# Side-chain substitutions in a nanobody directed at a DNA-packaging protein

The target was a DNA-packaging protein, or possibly a single domain of one, and the binder was a 123-residue nanobody.

Target sequence: MDFLAKVKTALGITSDYMDDLLSVYIDEVKQYMLGAGVDPMVVESEKSTGCIIRGVADLWNYGKGDATLSPYFRERVVQLCREDA

Starting nanobody: QVQLVESGGGLVQAGGSLRLSCAASGATSSLRVYTWFRQAPGKEREFVAAVWKVLGVTTYLPSVKGRFTISRDNAKNTVYLQMSSLKPEDTAVYYCGGGEGPGVDKPSDIDYWGQGTQVTVSS

In silico complex, binder last:
């Protein structure tokens, strides 16, 4: 699944300058999902697209103060833990 | 507040090398990215290179990729731009920048700027 292109579209990013940074954020979100118990096959599937986009948006919009993944993102991860690939 | 002070500019012949330094001080923990931009006479300020604090991820303007290297020394709170294989078209004032957000593709994305250092490449 090509999550990078979908993340760029969702965030309105048109340049390639941030591609390597976004790939790091996508990997961080995937690692969180794996650590929370999401099936690796589900993590890489289209079922995870919305959750990955939300998680990357949370990391992208990080500013002074709150650096954590949002409650909405965490609820989506819990839902995905029930899914089979 | 963050203060950025560039140094290391000068005159160099084509094919030569220079290393620019940018000393950062103040509330630098708020920064997510350090950048170099440059501005030639009559041109807009142009992105050159960036290094993000997260895993030291870097990116470069395509025309300098392979010739320039951005790096960061956390202990000295200093960012470097190692320039090699310099060309006359690299002549510009080079500005160090610091961003509290992750974007780097426009000057408006950058929150703090140094005063600039002149690099002149003669043929």
């Amino acid at each position: 699944m090509d999550f990078l292109a979908k993340v760029k579209t969702a965030l309105g990013i048109t340049s390639d300058y941030m591609d390597d940074l976004l790939s790091v954020y996508i990997d961080e979100v995937k690692q969180y999902m794996l650590g929370a118990g999401v099936d690796p096959m589900v993590v890489e599937s289209e079922k995870s697209t919305g959750c990955i986009i939300r998680g990357v948006a949370d990391l992208w919009n990080y500013g002074k103060g709150d650096a954590t993944l949002s409650p909405y993102f965490r609820e989506r991860v819990v839902q995905l833990c029930r899914e089979d690939a | 507040q963050v203060q950025l002070v560039e140094s290391g500019g000068g005159l160099v012949q084509a094919g030569g090398s220079l290393r620019l330094s940018c000393a950062a001080s103040g509330a630098t923990s708020s920064l997510r990215v350090y950048t170099w931009f440059r501005q030639a006479p009559g041109k807009e300020r142009e992105f050159v290179a960036a290094v993000w604090k997260v895993l030291g991820v870097t990116t470069y303007l395509p025309s300098v990729k392979g010739r320039f290297t951005i790096s960061r020394d956390n202990a000295k709170n200093t960012v470097y731009l190692q320039m090699s294989s310099l060309k006359p078209e690299d002549t510009a004032v080079y500005y160090c920048g610091g961003g509290e957000g992750p974007g780097v593709d426009k000057p408006s994305d950058i929150d703090y700027w140094g005063q600039g250092t002149q690099v002149t490449v003669s043929s």

The site on the target comprised the helical residues M18, D20, L21, V24, Y25, E28, L59, W60, N61 and Y62, together with the loop residues S15, Y17, G63 and K64. Numbering runs sequentially along each chain and follows no antibody scheme. All structures and binding effects described here were computed, and none should be taken as an experimental finding.

Each trial altered the incumbent, meaning the best design up to that point, and was judged against it. Substituted positions always belong to the binder.

## Trial 1. Position 102

The variant with P to Q at position 102, in CDR3, showed essentially unchanged predicted binding. The proline had rested against target W60. Glutamine kept that contact, reached target L21 and hydrogen-bonded to target Y25, but binder R32 lost its hydrogen bond to the W60 backbone. Gain and loss may have cancelled, and the starting design remained the incumbent.

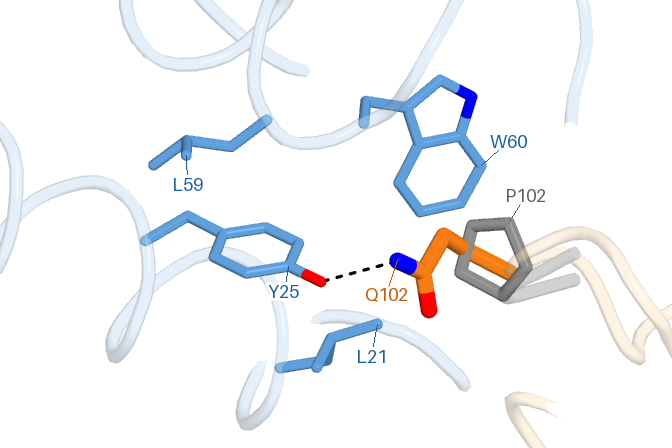
P to Q at position 102 beside target L21, Y25, L59 and W60, with the old side chain gray, the new one orange and target residues blue. Throughout, dashed lines are the polar contacts of just the one model drawn; the text goes by what most predictions agree on, which may be fewer bonds.

## Trial 2. Position 59

With T to N at position 59, in CDR2, predicted binding suffered. The threonine had lain against target Y17 and hydrogen-bonded to its backbone. Asparagine can also form hydrogen bonds, but its polar group sits farther out and may have missed that partner. The variant could not be placed reliably on the target and was discarded.

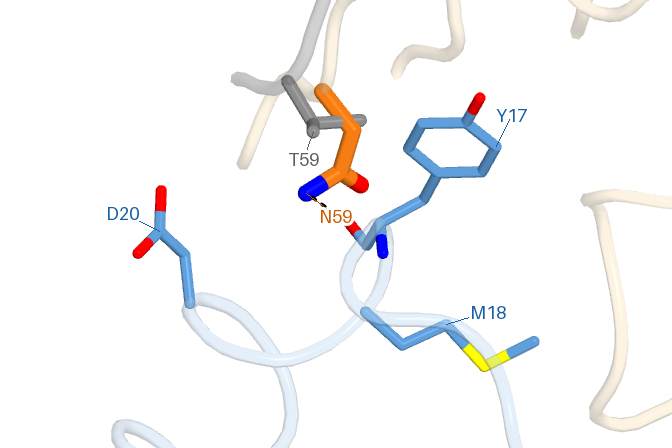
T to N at position 59, with target Y17, M18 and D20.

## Trial 3. Position 105

After D to S at position 105, in CDR3, the nanobody was predicted to associate far less readily than the incumbent. The aspartate had hydrogen-bonded to target S15 and touched Y17 and M18. No dependable complex emerged, but the shorter, uncharged serine plausibly failed to preserve that bond. The aspartate was retained.

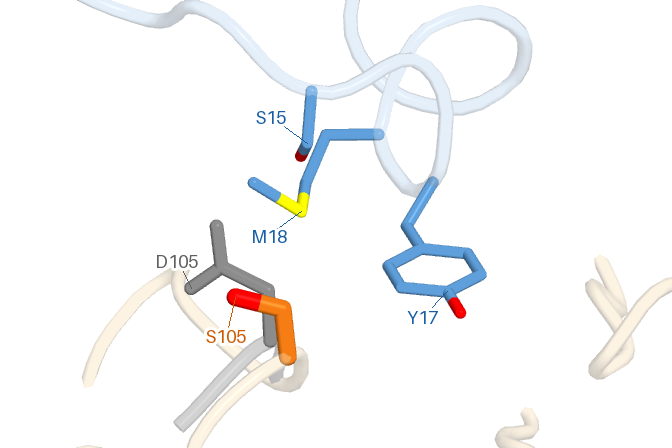
D to S at position 105, laid onto the earlier design's pose, with target S15, Y17 and M18.

## Trial 4. Position 58

The variant with T to N at position 58, in CDR2, showed reduced predicted binding and was rejected. The threonine had only grazed target D20, and the variant's position was uncertain, so contacts did not explain the loss. One possibility is that the branched threonine supported the strand carrying binder V57 and T59.

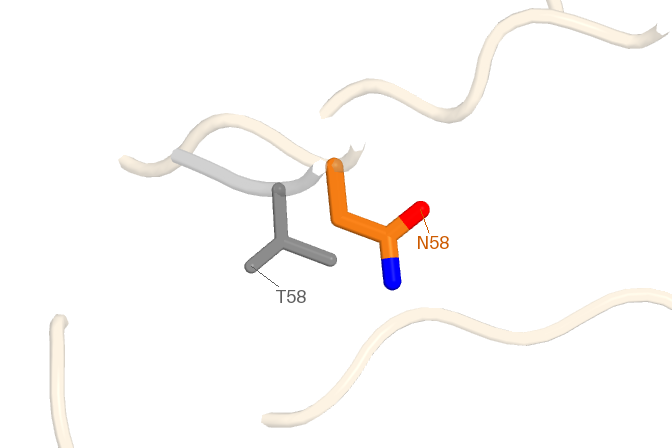
T to N at position 58, with no target residue near enough to be drawn.

## Trial 5. Positions 32, 57 and 102

Under the combination of R to M at position 32, V to R at position 57 and P to M at position 102, predicted binding fell sharply. R32, in CDR1, had hydrogen-bonded to target Y25 and the backbone of L59, W60 and Y62, a role that methionine cannot fill. V57 had contacted target D20, and P102 target W60. With no trustworthy pose, the loss could not be assigned to any one substitution, and none was kept.

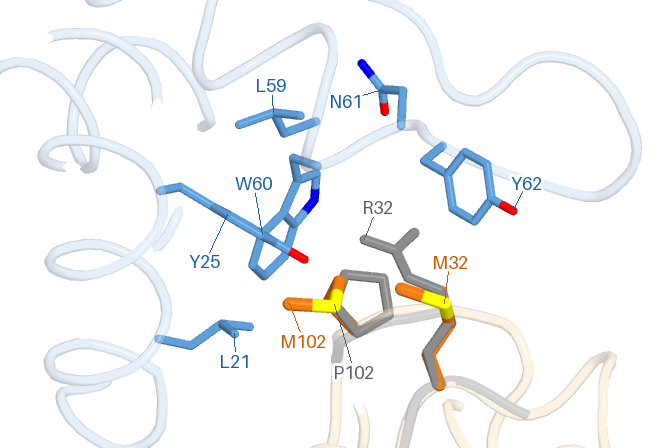
R to M at position 32 and P to M at position 102, laid onto the earlier design's pose, with target L21, Y25 and L59 to Y62.

## Trial 6. Position 52

With W to F at position 52, in CDR2, the nanobody was expected to associate less readily than the incumbent. The tryptophan had covered the hydrophobic target residues M18 and L21. The variant's pose was unresolved, but the smaller ring probably buried less of this patch. Tryptophan stayed.

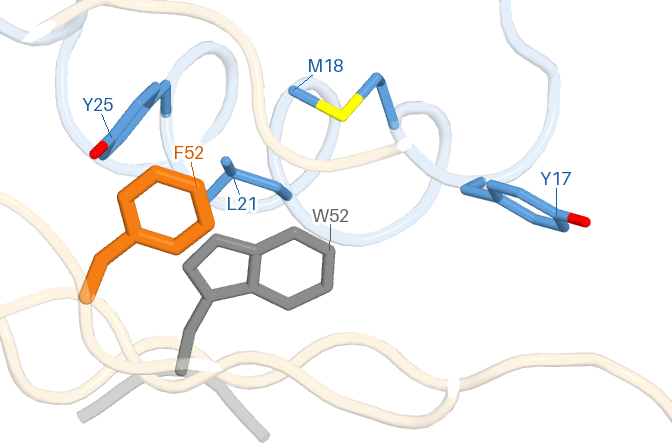
W to F at position 52, with target Y17, M18, L21 and Y25.

## Trial 7. Position 59

The variant with T to M at position 59 showed greatly reduced predicted binding, lacked a credible pose and was dropped. Methionine has no hydroxyl to offer the backbone of target Y17. Together with the milder loss for asparagine, this suggested a need for a short side chain with a precisely placed polar group.

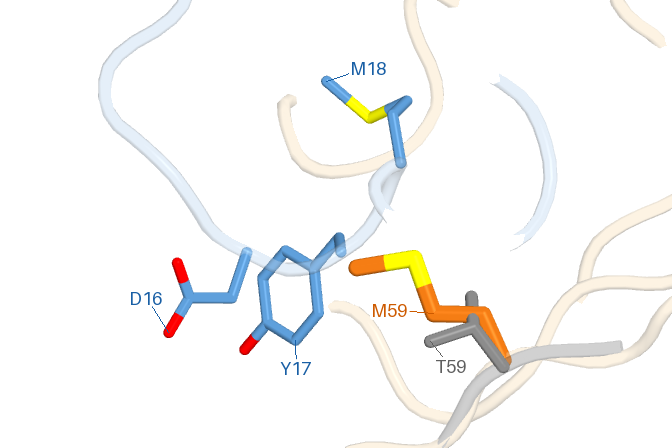
T to M at position 59, laid onto the earlier design's pose, with target D16, Y17 and M18.

## Trial 8. Position 32

When R to N at position 32 was made alone, predicted binding weakened. Asparagine is polar but much shorter than arginine, and it probably could not span target Y25 and the backbone around W60. No reliable pose was available to confirm this, and the incumbent stood.

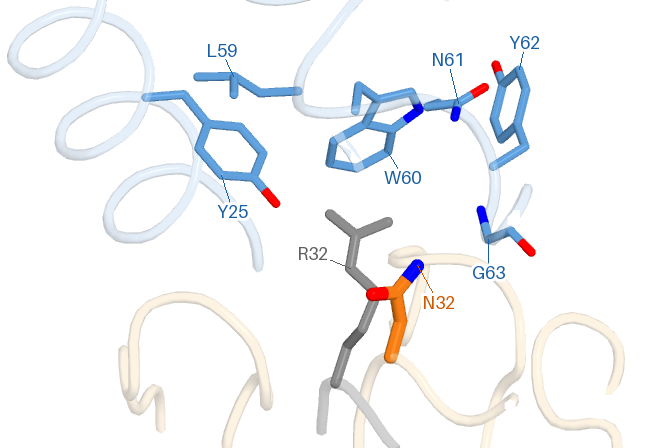
R to N at position 32, with target Y25 and L59 to G63.

## Trial 9. Position 100

Following E to S at position 100, in CDR3, the nanobody was predicted to associate less readily, and the substitution was set aside. The glutamate had made no persistent target contact, and the variant could not be positioned with confidence. Contacts therefore gave no explanation, although loop shape or a longer-range attraction to target K64 might have mattered.

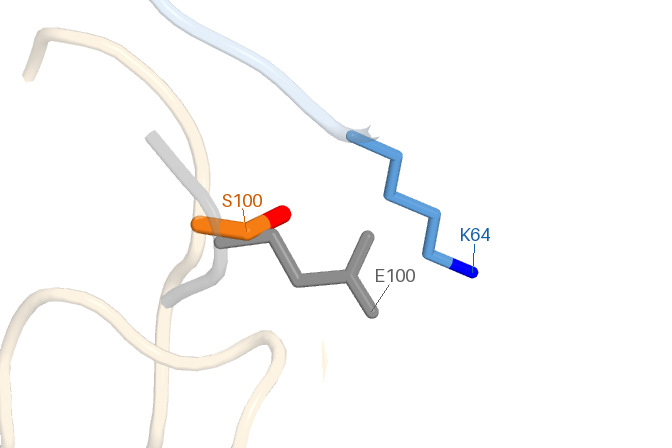
E to S at position 100, laid onto the earlier design's pose, with target K64.

## Trial 10. Positions 57, 103 and 105

The variant combining V to T at position 57, G to T at position 103 and D to E at position 105 showed reduced predicted binding. It made the side chain facing target D20 more polar, added bulk where glycine had skimmed W60, and lengthened the acid that had bonded to S15. Any of these could have been responsible. The complex was poorly defined, and all three were discarded.

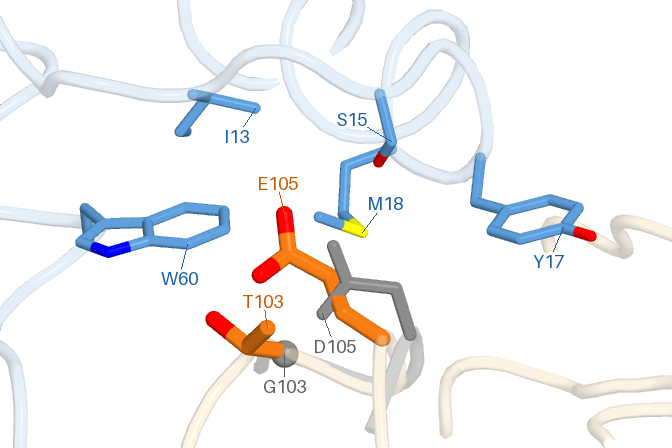
D to E at position 105 and G to T at position 103, laid onto the earlier design's pose, with target I13, S15, Y17, M18 and W60.

## Trial 11. Position 101

With G to H at position 101, in CDR3, predicted binding improved, and the variant became the incumbent. Neither residue touched the target consistently in this comparison, so contacts did not account for the gain. Replacing a flexible glycine may have steadied the loop next to binder P102.

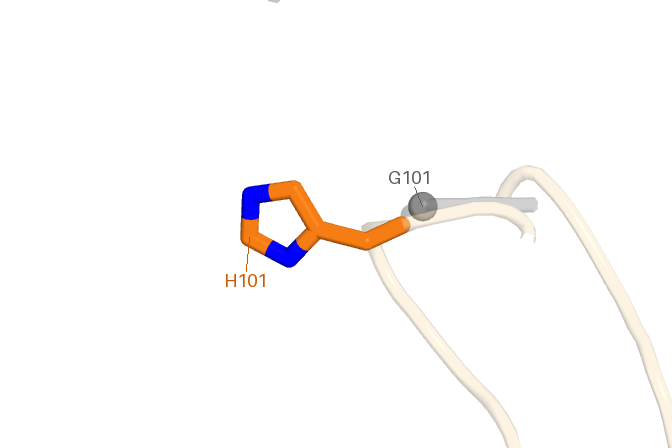
G to H at position 101, with no target residue near enough to be drawn.

## Trial 12. Position 29

After S to I at position 29, in CDR1, the nanobody was predicted to associate about as readily as the incumbent. Neither side chain engaged the target steadily. Binder H101 acquired a hydrogen bond to target W60, but this brought no clear advantage, and the isoleucine was not carried forward.

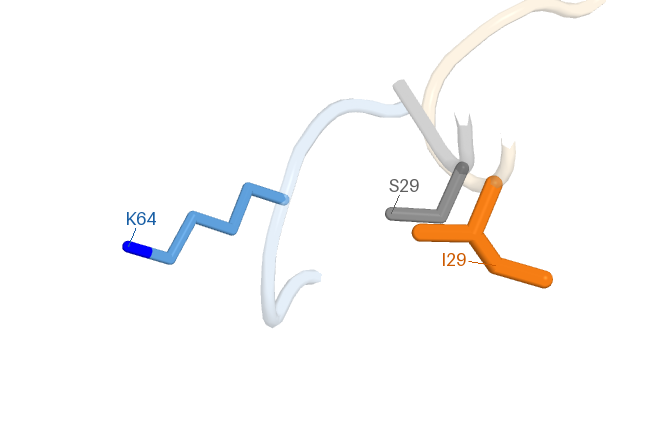
S to I at position 29, with target K64.

## Trial 13. Position 102

The variant with P to F at position 102 showed much poorer predicted binding and no well-defined pose, so proline was kept. Because glutamine had been tolerated, loss of proline's rigidity was unlikely to be the whole cause. More probably, the space beside target W60 could admit a slender, flexible side chain but not a broad aromatic ring.

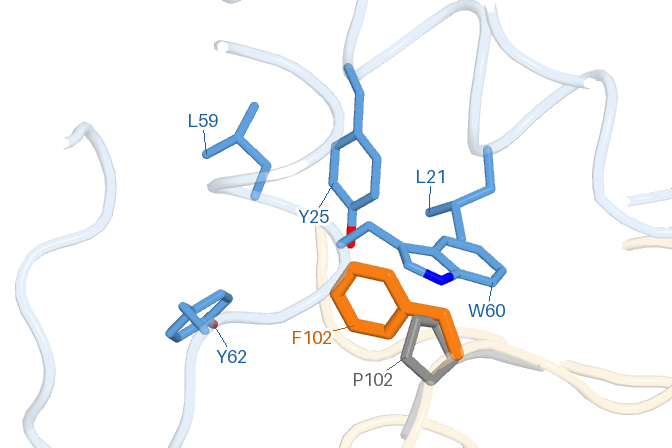
P to F at position 102, laid onto the earlier design's pose, with target L21, Y25, L59, W60 and Y62.

## Trial 14. Position 32

When R to N at position 32 was repeated on the incumbent carrying H101, predicted binding again suffered. This time the complex could be interpreted. Asparagine merely brushed target G63, and the arginine's hydrogen bonds to Y25 and to the backbone of L59, W60 and Y62 were gone. This supported the inference that reach mattered, and arginine was retained.

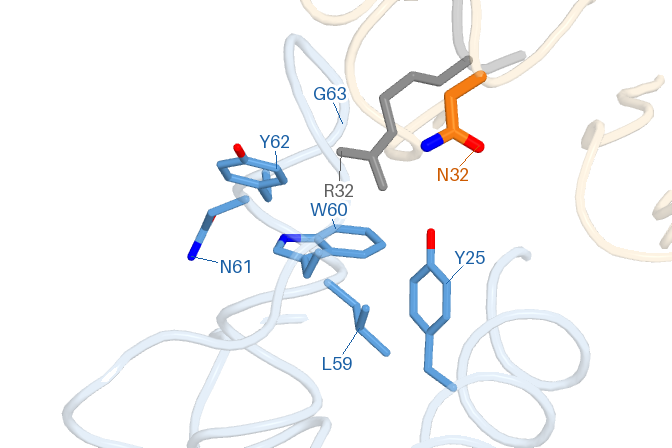
R to N at position 32, with target Y25 and L59 to G63.

## Trial 15. Position 55

With L to R at position 55, in CDR2, the nanobody was predicted to associate more readily than the incumbent, which it replaced. Leucine had contacted only target V24. Arginine preserved that contact and formed salt bridges with target D27 and E28, while binder V57 also came to rest on V24. A long aliphatic stem ending in a positive charge appeared well suited to a hydrophobic spot bordered by acids.

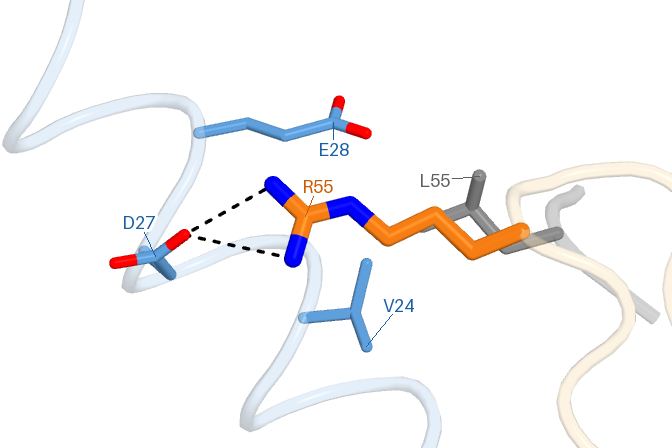
L to R at position 55, with target V24, D27 and E28.

## Trial 16. Positions 32, 102 and 103

The variant combining R to N at position 32, P to A at position 102 and G to R at position 103 showed greatly reduced predicted binding and was rejected. N32 bonded to target Y25 and the G63 backbone, but not to the backbone of L59, W60 or Y62. A102 touched target Y25 in place of L21 while staying on W60, and R103 lay against W60 and bonded to N61.

Elsewhere, binder V54 settled onto target V24 and Y25. Binder H101, which in the incumbent now engaged target W60, left it for the N61 backbone. The new contacts evidently did not compensate. N32 had been unfavorable alone, but its share of this larger loss was not isolated.

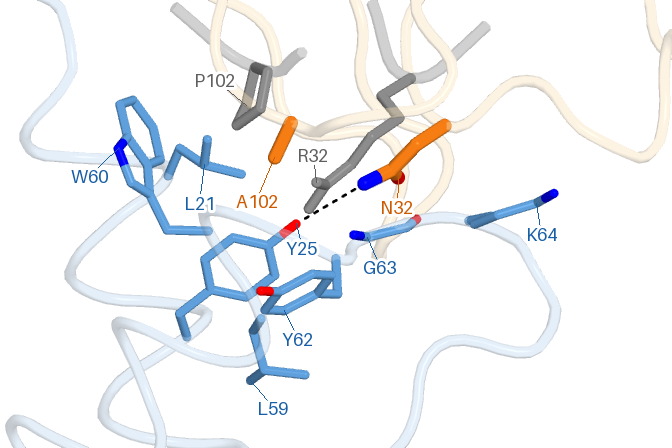
R to N at position 32 and P to A at position 102, with target L21, Y25, L59, W60 and Y62 to K64.

## Trial 17. Positions 54, 103 and 111

With V to F at position 54, G to T at position 103 and D to L at position 111, predicted binding improved, and all three were adopted. In CDR2, valine had only just reached target L21, V24, Y25 and E28, whereas phenylalanine sat firmly against them. In CDR3, T103 remained in marginal contact with target M18 and W60, and position 111 made no lasting contact before or after.

The gain came despite the loss of binder R32's bond to the target Y62 backbone, R55's salt bridge with D27 and T59's packing against Y17. Fuller coverage of the helix by F54 was the most visible explanation, though no variant tested it alone.

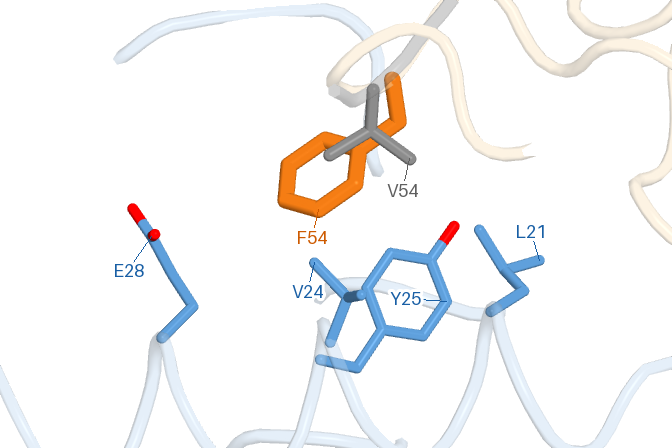
V to F at position 54, with target L21, V24, Y25 and E28.

## The resulting design

The best design overall came from trial 17 and carried F54, R55, H101, T103 and L111. Its predicted binding was far better than that of the starting nanobody, although the modelled interface was only moderately confident.

Final sequence: QVQLVESGGGLVQAGGSLRLSCAASGATSSLRVYTWFRQAPGKEREFVAAVWKFRGVTTYLPSVKGRFTISRDNAKNTVYLQMSSLKPEDTAVYYCGGGEHPTVDKPSDILYWGQGTQVTVSS

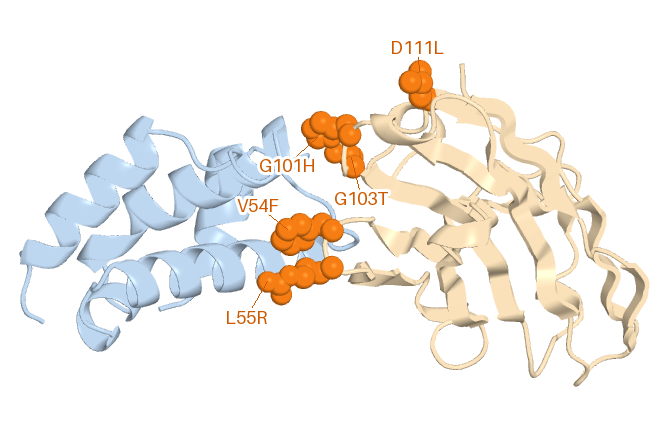
The whole final complex, with the target pale blue, the binder pale orange and side chains that differ from the start as orange spheres.

## What the target wants from a binder

The predictions favored broad hydrophobic cover of target M18, L21, V24 and Y25, supplied by tryptophan at binder position 52 and probably phenylalanine at 54, with V57 alongside and framework F47 against target Y17. At position 55 they favored arginine, which could lie across target V24 and pair with E28.

Around this patch they favored polar side chains of particular lengths: arginine at 32 for target Y25 and the L59 and W60 backbone, threonine at 59 for the Y17 backbone, and aspartate at 105 for S15. Histidine at 101 and proline at 102 lay against target W60 in the final model, and glutamine was tolerated at 102.

The predictions disfavored shortening R32, shrinking W52, replacing T59 with asparagine or methionine, placing serine at 105 and introducing a bulky ring at 102. Asparagine at 58 and serine at 100 were also unfavorable, so a residue with little target contact was not necessarily free to change.